# A nanobody interface on a DUF3006 protein

A tryptophan in a surface loop was the centrepiece of this site on a DUF3006 domain-containing protein from Eubacteriales. All structures and outcomes here were computed rather than measured, with each effect judged by comparing predicted interfaces.

Target sequence: MLLDKRLGVIEAVDGDVYYVKFWELSIPAKLSKVFNKDSVRPKVGDDVLFLWRKDGISEITSVCKNMLEE

Starting nanobody (VHH): QVQLQESGGGLVQAGGSLRLSCAASGFTFLDYDMGWYRQAPGKEREFVAAILDNGNELYADSVKGRFTISRDNAKNTVYLQMNSLKPEDTAVYYCAAKHPGGGTRPKYWGQGTQVTVSS

Backbone model:
């Protein structure tokens, strides 16, 4: 269950900052400490799971495939 | 089957206030993130505000500090309180619903309610 996480799409990458499209806003995010450092880094067009943080930097926890429902 | 039904639109003078309501049926409201979009004549539909199923709120920069989104899960209703209205807020306002585990775009849309702000 993904109650505290949300699905978004990477729309830009600038160094270690990833811009995640969510509700048509561009949300700045960094990789979470729990992001698997041995996996491929997110790239533009990737679906990601992230923790949206109202008062801070949001955190990407994983890259997701086939989880997006259109 | 699914319905999102907006109400509360109308004509208001600049600097005034309006409260929009969106009554939902046909889905499990408390499991959905809810939002508002608007579309002015000749422009693309734009995001206004969203409230997640956990109560967290998001706002477009153009409305921050003036608009407040809220939800009443007992009444299956989402609200948009609009204060300090400006003529550029004139638009049709649409209610939208998006499941947190689904895609990046809202799945369900309302029919819209007209808001007109006169100078």
């Amino acid at each position: 269950m993904l109650l505290d996480k949300r699905l978004g799409v990477i729309e830009a990458v600038d160094g270690d900052v990833y811009y995640v499209k969510f509700w048509e806003l561009s949300i700045p995010a960094k990789l979470s400490k729990v992001f698997n450092k041995d996996s491929v880094r997110p790239k533009v067009g990737d679906d990601v799971l992230f923790l949206w943080r109202k008062d801070g930097i949001s955190e990407i926890t994983s890259v997701c495939k086939n989880m997006l429902e259109e | 089957q699914v319905q999102l039904q907006e109400s509360g639109g109308g004509l208001v003078q600049a600097g005034g206030s309006l409260r929009l309501s969106c009554a939902a049926s046909g889905f499990t409201f408390l499991d959905y993130d809810m939002g508002w979009y608007r579309q002015a004549p000749g422009k693309e539909r734009e995001f206004v505000a969203a409230i997640l199923d956990n109560g967290n709120e998001l706002y477009a920069d153009s409305v921050k500090g003036r608009f407040t989104i809220s939800r009443d899960n007992a009444k299956n209703t989402v609200y948009l309180q609009m204060n300090s209205l400006k003529p550029e807020d004139t638009a049709v306002y649409y209610c939208a619903a998006k499941h947190p585990g689904g895609g990046t775009r809202p799945k369900y849309w309302g029919q819209g309610t007209q808001v007109t702000v006169s100078s």

Numbering is sequential along each chain and follows no antibody scheme. At the start, that tryptophan, target W23, was surrounded by binder D33, Y37, F47, A50, K98 and P106. Binder D33 and D53 formed salt bridges with target R6, while binder L52 and L58 lay against target F22 and W52. Each round tested one binder substitution against the parent, the best design up to that point.

## CDR3 beside target L7 and W23

In round 1, G102→R in CDR3 was predicted to be beneficial and was carried forward. Glycine had only grazed target L7, and arginine did the same, so the contacts did not explain the gain.

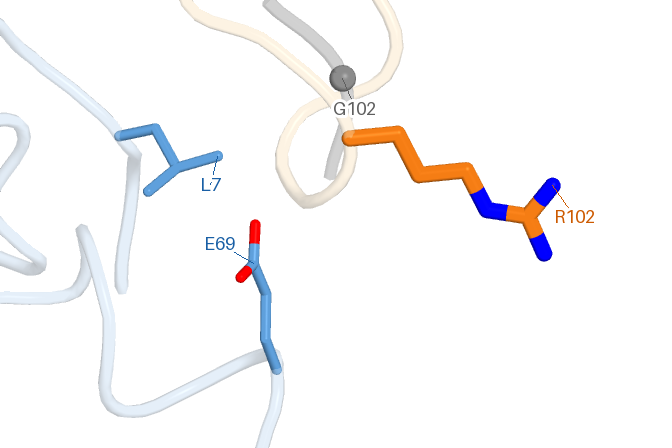
G102→R near target L7 and E69, with the old side chain in gray, the new one in orange and target residues in blue. Each close-up shows one of several predicted models, with close polar atoms joined by dashes; the discussion ignores those that don't recur across predictions.

Round 2's K98→Y, also in CDR3, came out far behind in the prediction. The lysine had rested against target W23, whereas the tyrosine variant could not be placed with confidence. A slender, flexible cation can lie along an indole ring, and a rigid aromatic may not have fitted the same space.

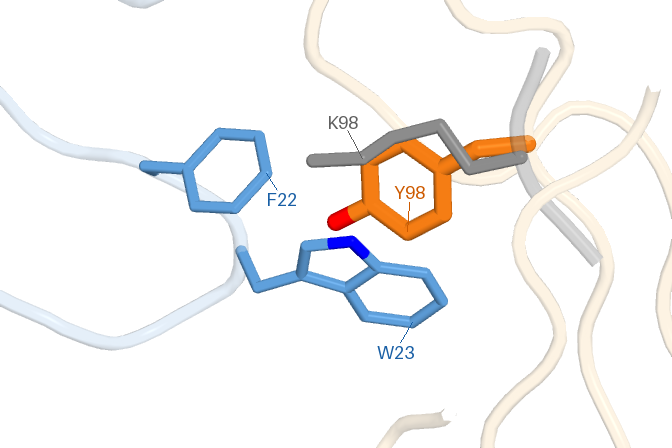
K98→Y with target F22 and W23.

## Around target R6, its strand and W23

D53→W in CDR2 was predicted to be strongly deleterious in round 3. Aspartate had formed a salt bridge with target R6, and no reliable binding geometry emerged with tryptophan. The large ring was probably a poor replacement for a small polar partner of that arginine.

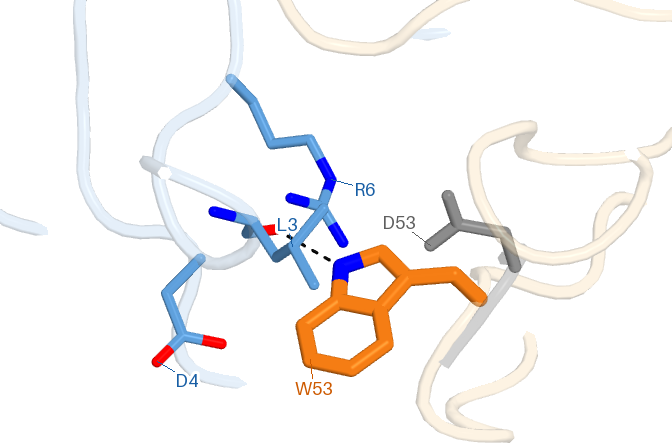
D53→W with target L3, D4 and R6.

In round 4, T104→L in CDR3 was predicted to be neutral, and the parent kept threonine. Both side chains lay along target L7, G8 and V9. Leucine also reached target D47, and binder R105 gained a salt bridge with target E69, but the broader contact brought no computed advantage.

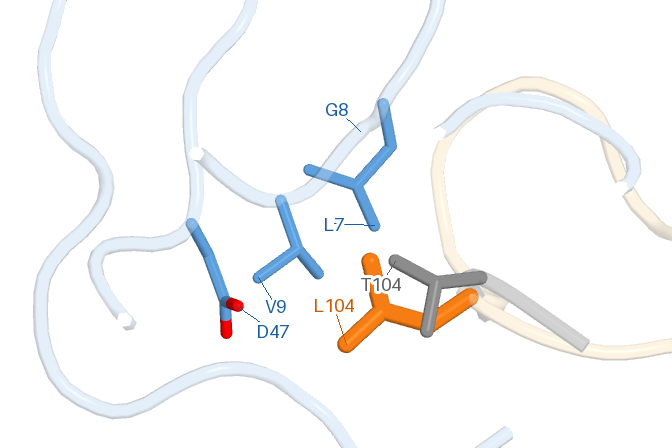
T104→L with target L7, G8, V9 and D47.

Round 5 tested P106→Q in CDR3, which came out behind in the prediction. Proline had formed part of the wall around target W23, and the glutamine variant's placement was uncertain. The compact ring may have supplied both a nonpolar surface for the indole and a restraint on the loop.

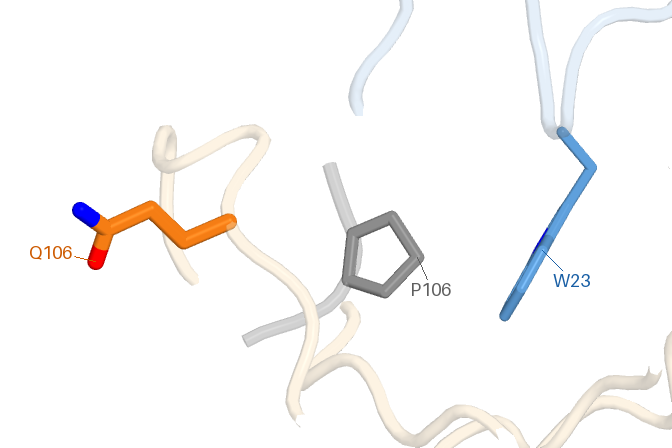
P106→Q beside target W23, with the variant laid onto the parent's pose.

D53→N came out ahead in the prediction in round 6 and joined R102 in the parent. The salt bridge from this CDR2 position to target R6 became a hydrogen bond. Since binder D33 already offered that arginine a negative charge, a neutral amide may have served well while being less costly to shield from water.

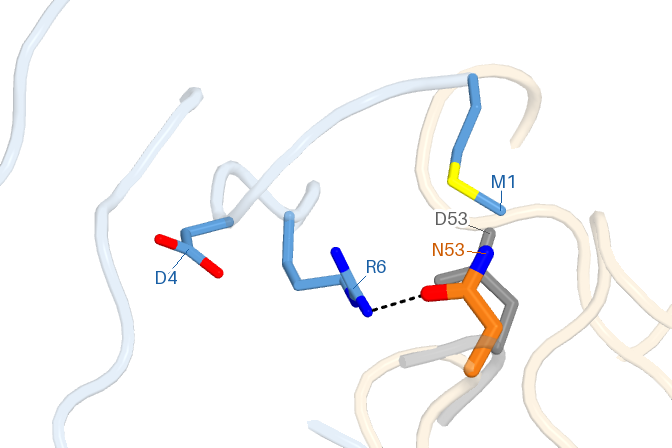
D53→N with target M1, D4 and R6.

## Along the CDR3 loop

In round 7, K98→E was predicted to be strongly deleterious. Glutamate still touched target W23, as lysine had, but binder L58 lost its contact with that ring. A carboxylate plausibly suited the electron-rich indole, and the neighbourhood of binder D33, much less than a positive charge did.

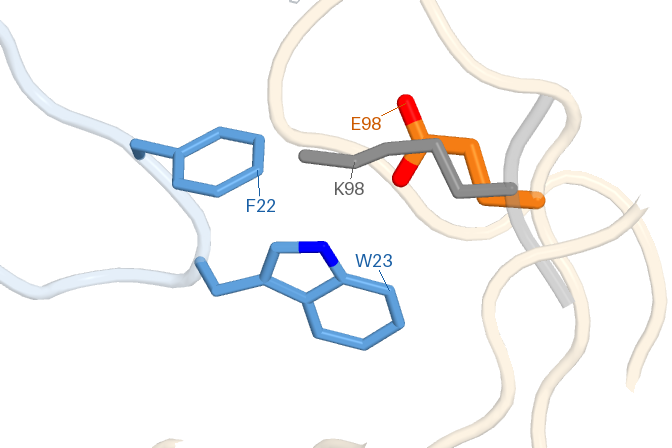
K98→E with target F22 and W23.

K98→A, in round 8, came out behind in the prediction. Alanine kept a contact with target W23, but the backbone hydrogen bond between binder P100 and target L7 disappeared. This suggested that the long lysine side chain also helped position CDR3 against the target strand.

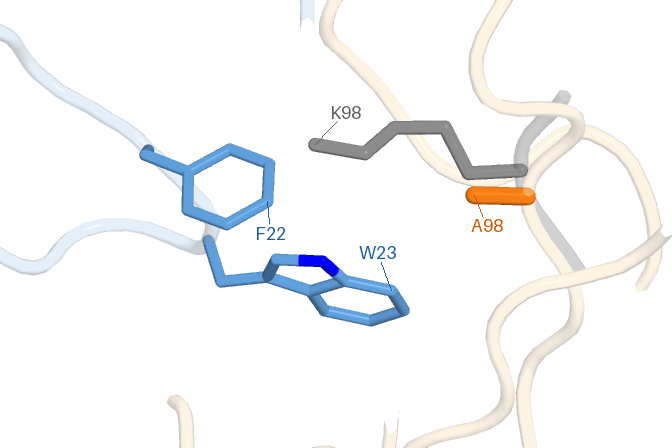
K98→A with target F22 and W23.

Round 9's G103→Y was predicted to be deleterious. Glycine had merely brushed target L7, whereas tyrosine lay against target E69 and E70 and hydrogen-bonded to the E70 backbone. Binder K107 also bonded to that backbone, and binder R105 formed a salt bridge with target E69. These additions did not explain the setback, although the loop may have needed glycine's flexibility.

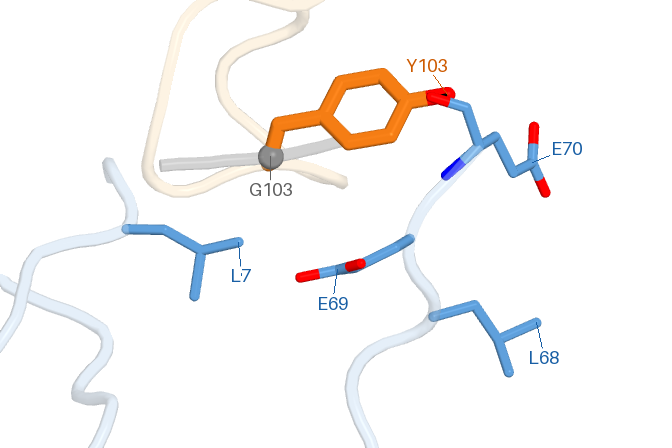
G103→Y with target L7, L68, E69 and E70.

With T104→P in round 10, the design came out behind in the prediction. Threonine had spanned target L7, G8 and V9, but proline reached only V9, and binder P100 lost its backbone bond to target L7. Because leucine had been tolerated here, proline's constraint on the backbone was a likelier cause than the missing hydroxyl.

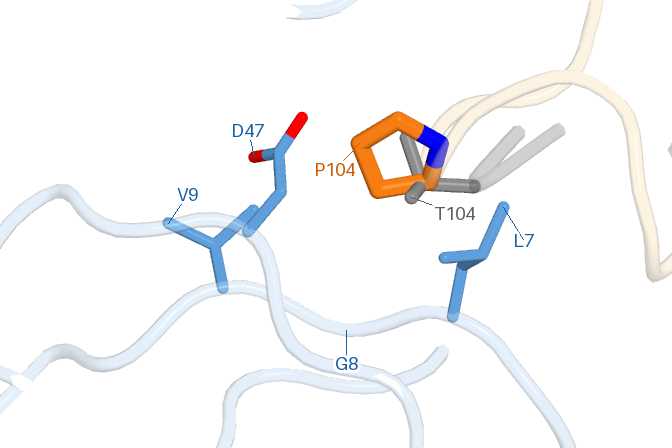
T104→P with target L7, G8, V9 and D47.

G101→L was predicted to be beneficial in round 11 and entered the parent alongside N53 and R102. Glycine had only skimmed target L2 and L7, while leucine settled against target L3. The added side chain probably covered some nonpolar surface near the target's N-terminus.

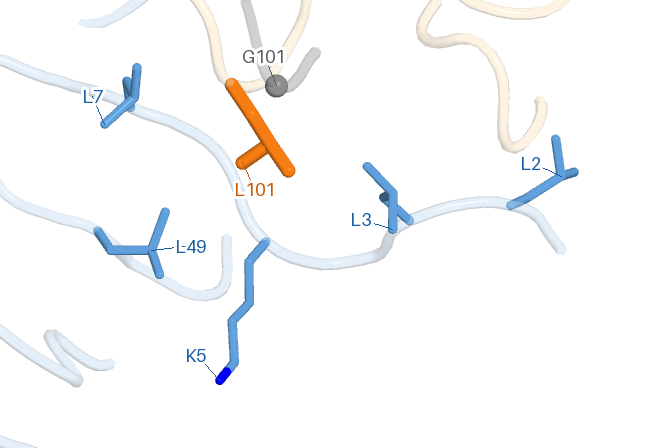
G101→L with target L2, L3, K5, L7 and L49.

In round 12, K98→F came out far behind in the prediction. Phenylalanine retained lysine's contact with target W23, which also gained a hydrogen bond from binder D33 and a contact from binder L52. However, binder D33, F47 and L58 lost their packing against target R6, L25 and F22, respectively. Together with the tyrosine result, this suggested that an aromatic ring here distorted the wider fit.

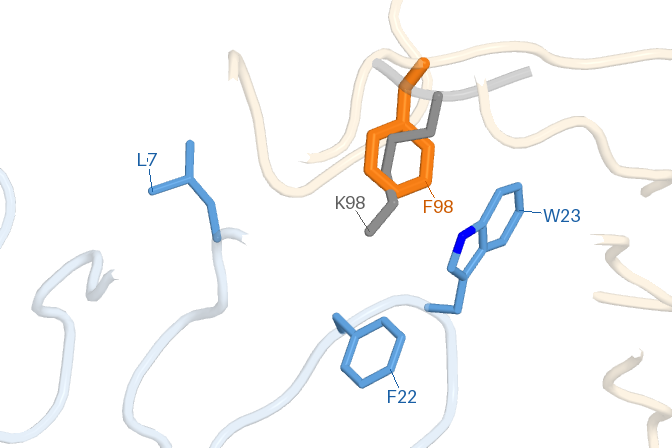
K98→F with target L7, F22 and W23.

## The CDR2 face

Round 13 introduced N54→V, which was predicted to be deleterious. Asparagine had made glancing contact with target L2, L3, D4 and R6. Valine stayed similarly loose and no longer reached L2, while binder L101 came away from target L3. A branched nonpolar group may have been ill suited to the charged target residues D4 and R6.

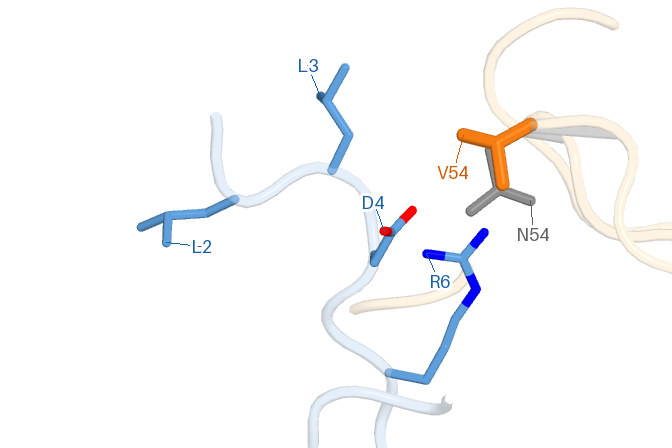
N54→V with target L2, L3, D4 and R6.

L58→R was predicted to be strongly deleterious in round 14. Leucine had nestled among target F22, W23, L25 and W52, and arginine kept only L25 and W52. Binder D33 traded packing against target R6 for a hydrogen bond to W23, binder L101 shifted from target L3 to R6, and binder N54 gained a hydrogen bond to target D4. Placing a charge in this hydrophobic patch probably cost more than those new contacts returned.

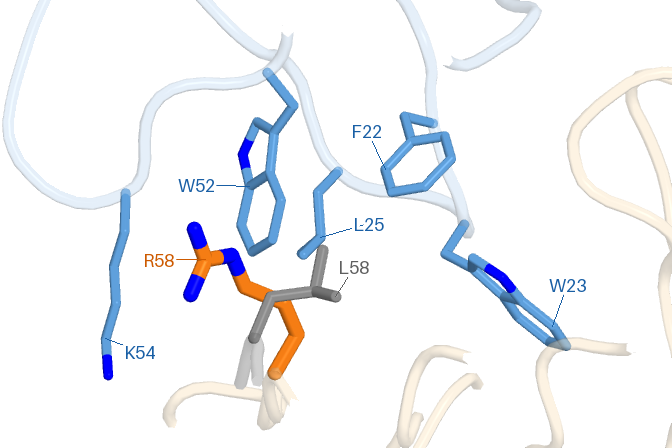
L58→R with target F22, W23, L25, W52 and K54.

## Loops facing the target's N-terminal segment

In round 15, R102→K in CDR3 was predicted to be neutral, so arginine stayed. It had been in marginal contact with target L7 and E69, and lysine just brushed L7. Either long, positive side chain apparently served at this peripheral position.

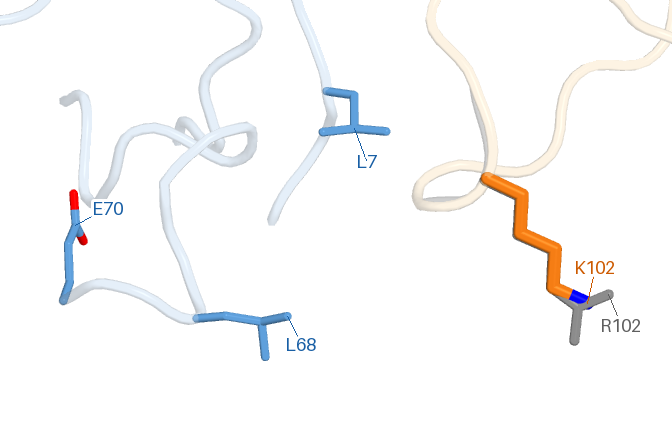
R102→K with target L7, L68 and E70.

Round 16's P100→I, also in CDR3, came out behind in the prediction. Isoleucine still leaned on target R6 but lacked proline's backbone hydrogen bond with target L7. Binder D33 and L101 lost their packing against target R6 and L3, respectively, although binder N54 gained a hydrogen bond to target D4. Proline may have held the backbone in the shape needed to pair with the strand.

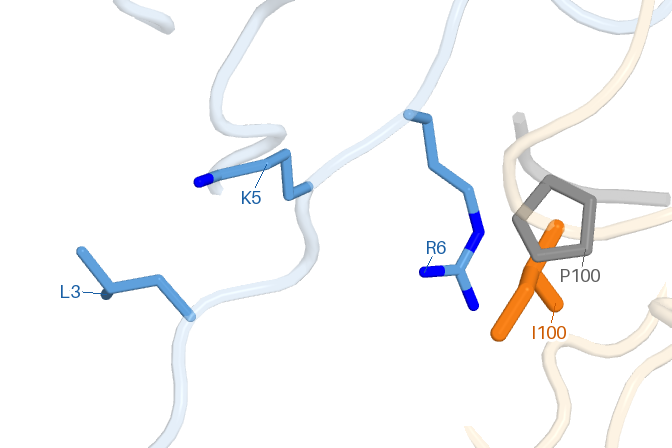
P100→I with target L3, K5 and R6.

N54→S in CDR2 came out ahead in the prediction in round 17 and was kept. Where asparagine had only hovered near target L2, L3, D4 and R6, serine hydrogen-bonded to D4. That aspartate also gained packing from binder L52 and a hydrogen bond from binder N56. Binder D33, L58 and L101 gave up packing against target R6, W23 and L3, respectively. The small polar side chain may have let CDR2 close around D4.

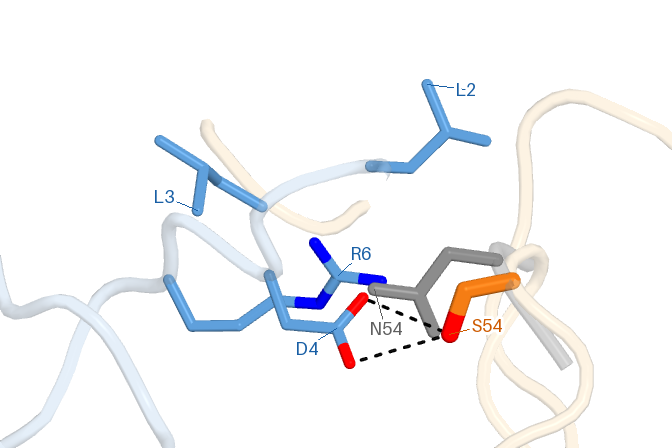
N54→S with target L2, L3, D4 and R6.

## The whole interface

The best design combined D53→N, N54→S, G101→L and G102→R. It came out far ahead of the start in the prediction, and its interface was modelled with confidence.

Its sequence: QVQLQESGGGLVQAGGSLRLSCAASGFTFLDYDMGWYRQAPGKEREFVAAILNSGNELYADSVKGRFTISRDNAKNTVYLQMNSLKPEDTAVYYCAAKHPLRGTRPKYWGQGTQVTVSS

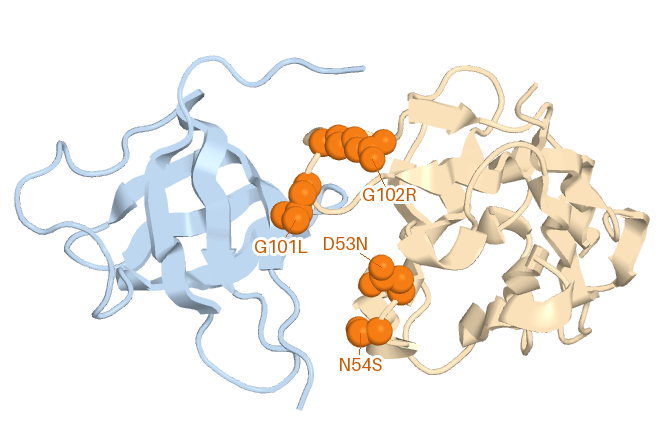
The whole complex, with the target in pale blue, the binder in pale orange and side chains that differ from the start as orange spheres.

The predictions favored a close enclosure of target W23 by binder D33, Y37, F47, A50, K98 and P106. Lysine at 98 outranked aromatic, acidic and small replacements, and proline at 106 outranked glutamine. The other enclosing positions were not varied. Next to them, the patch of target F22, L25 and W52 strongly favored nonpolar leucine over arginine at binder 58.

Around target D4 and R6, the predictions favored small, neutral hydrogen-bonding residues, asparagine at binder 53 and serine at 54, with binder D33 supplying the salt bridge. Tryptophan at 53 and valine at 54 were choices to avoid.

Along the target strand from R6 to V9, the favored CDR3 kept P100 and its backbone hydrogen bond, glycine at 103, and threonine or leucine rather than proline at 104. At the rim, a positive side chain at 102 was preferred to glycine, as was leucine at 101, which lay against target K5 in the best design. Additional contacts with the target's acidic C-terminal tail came with no predicted advantage in the variants at 103 and 104.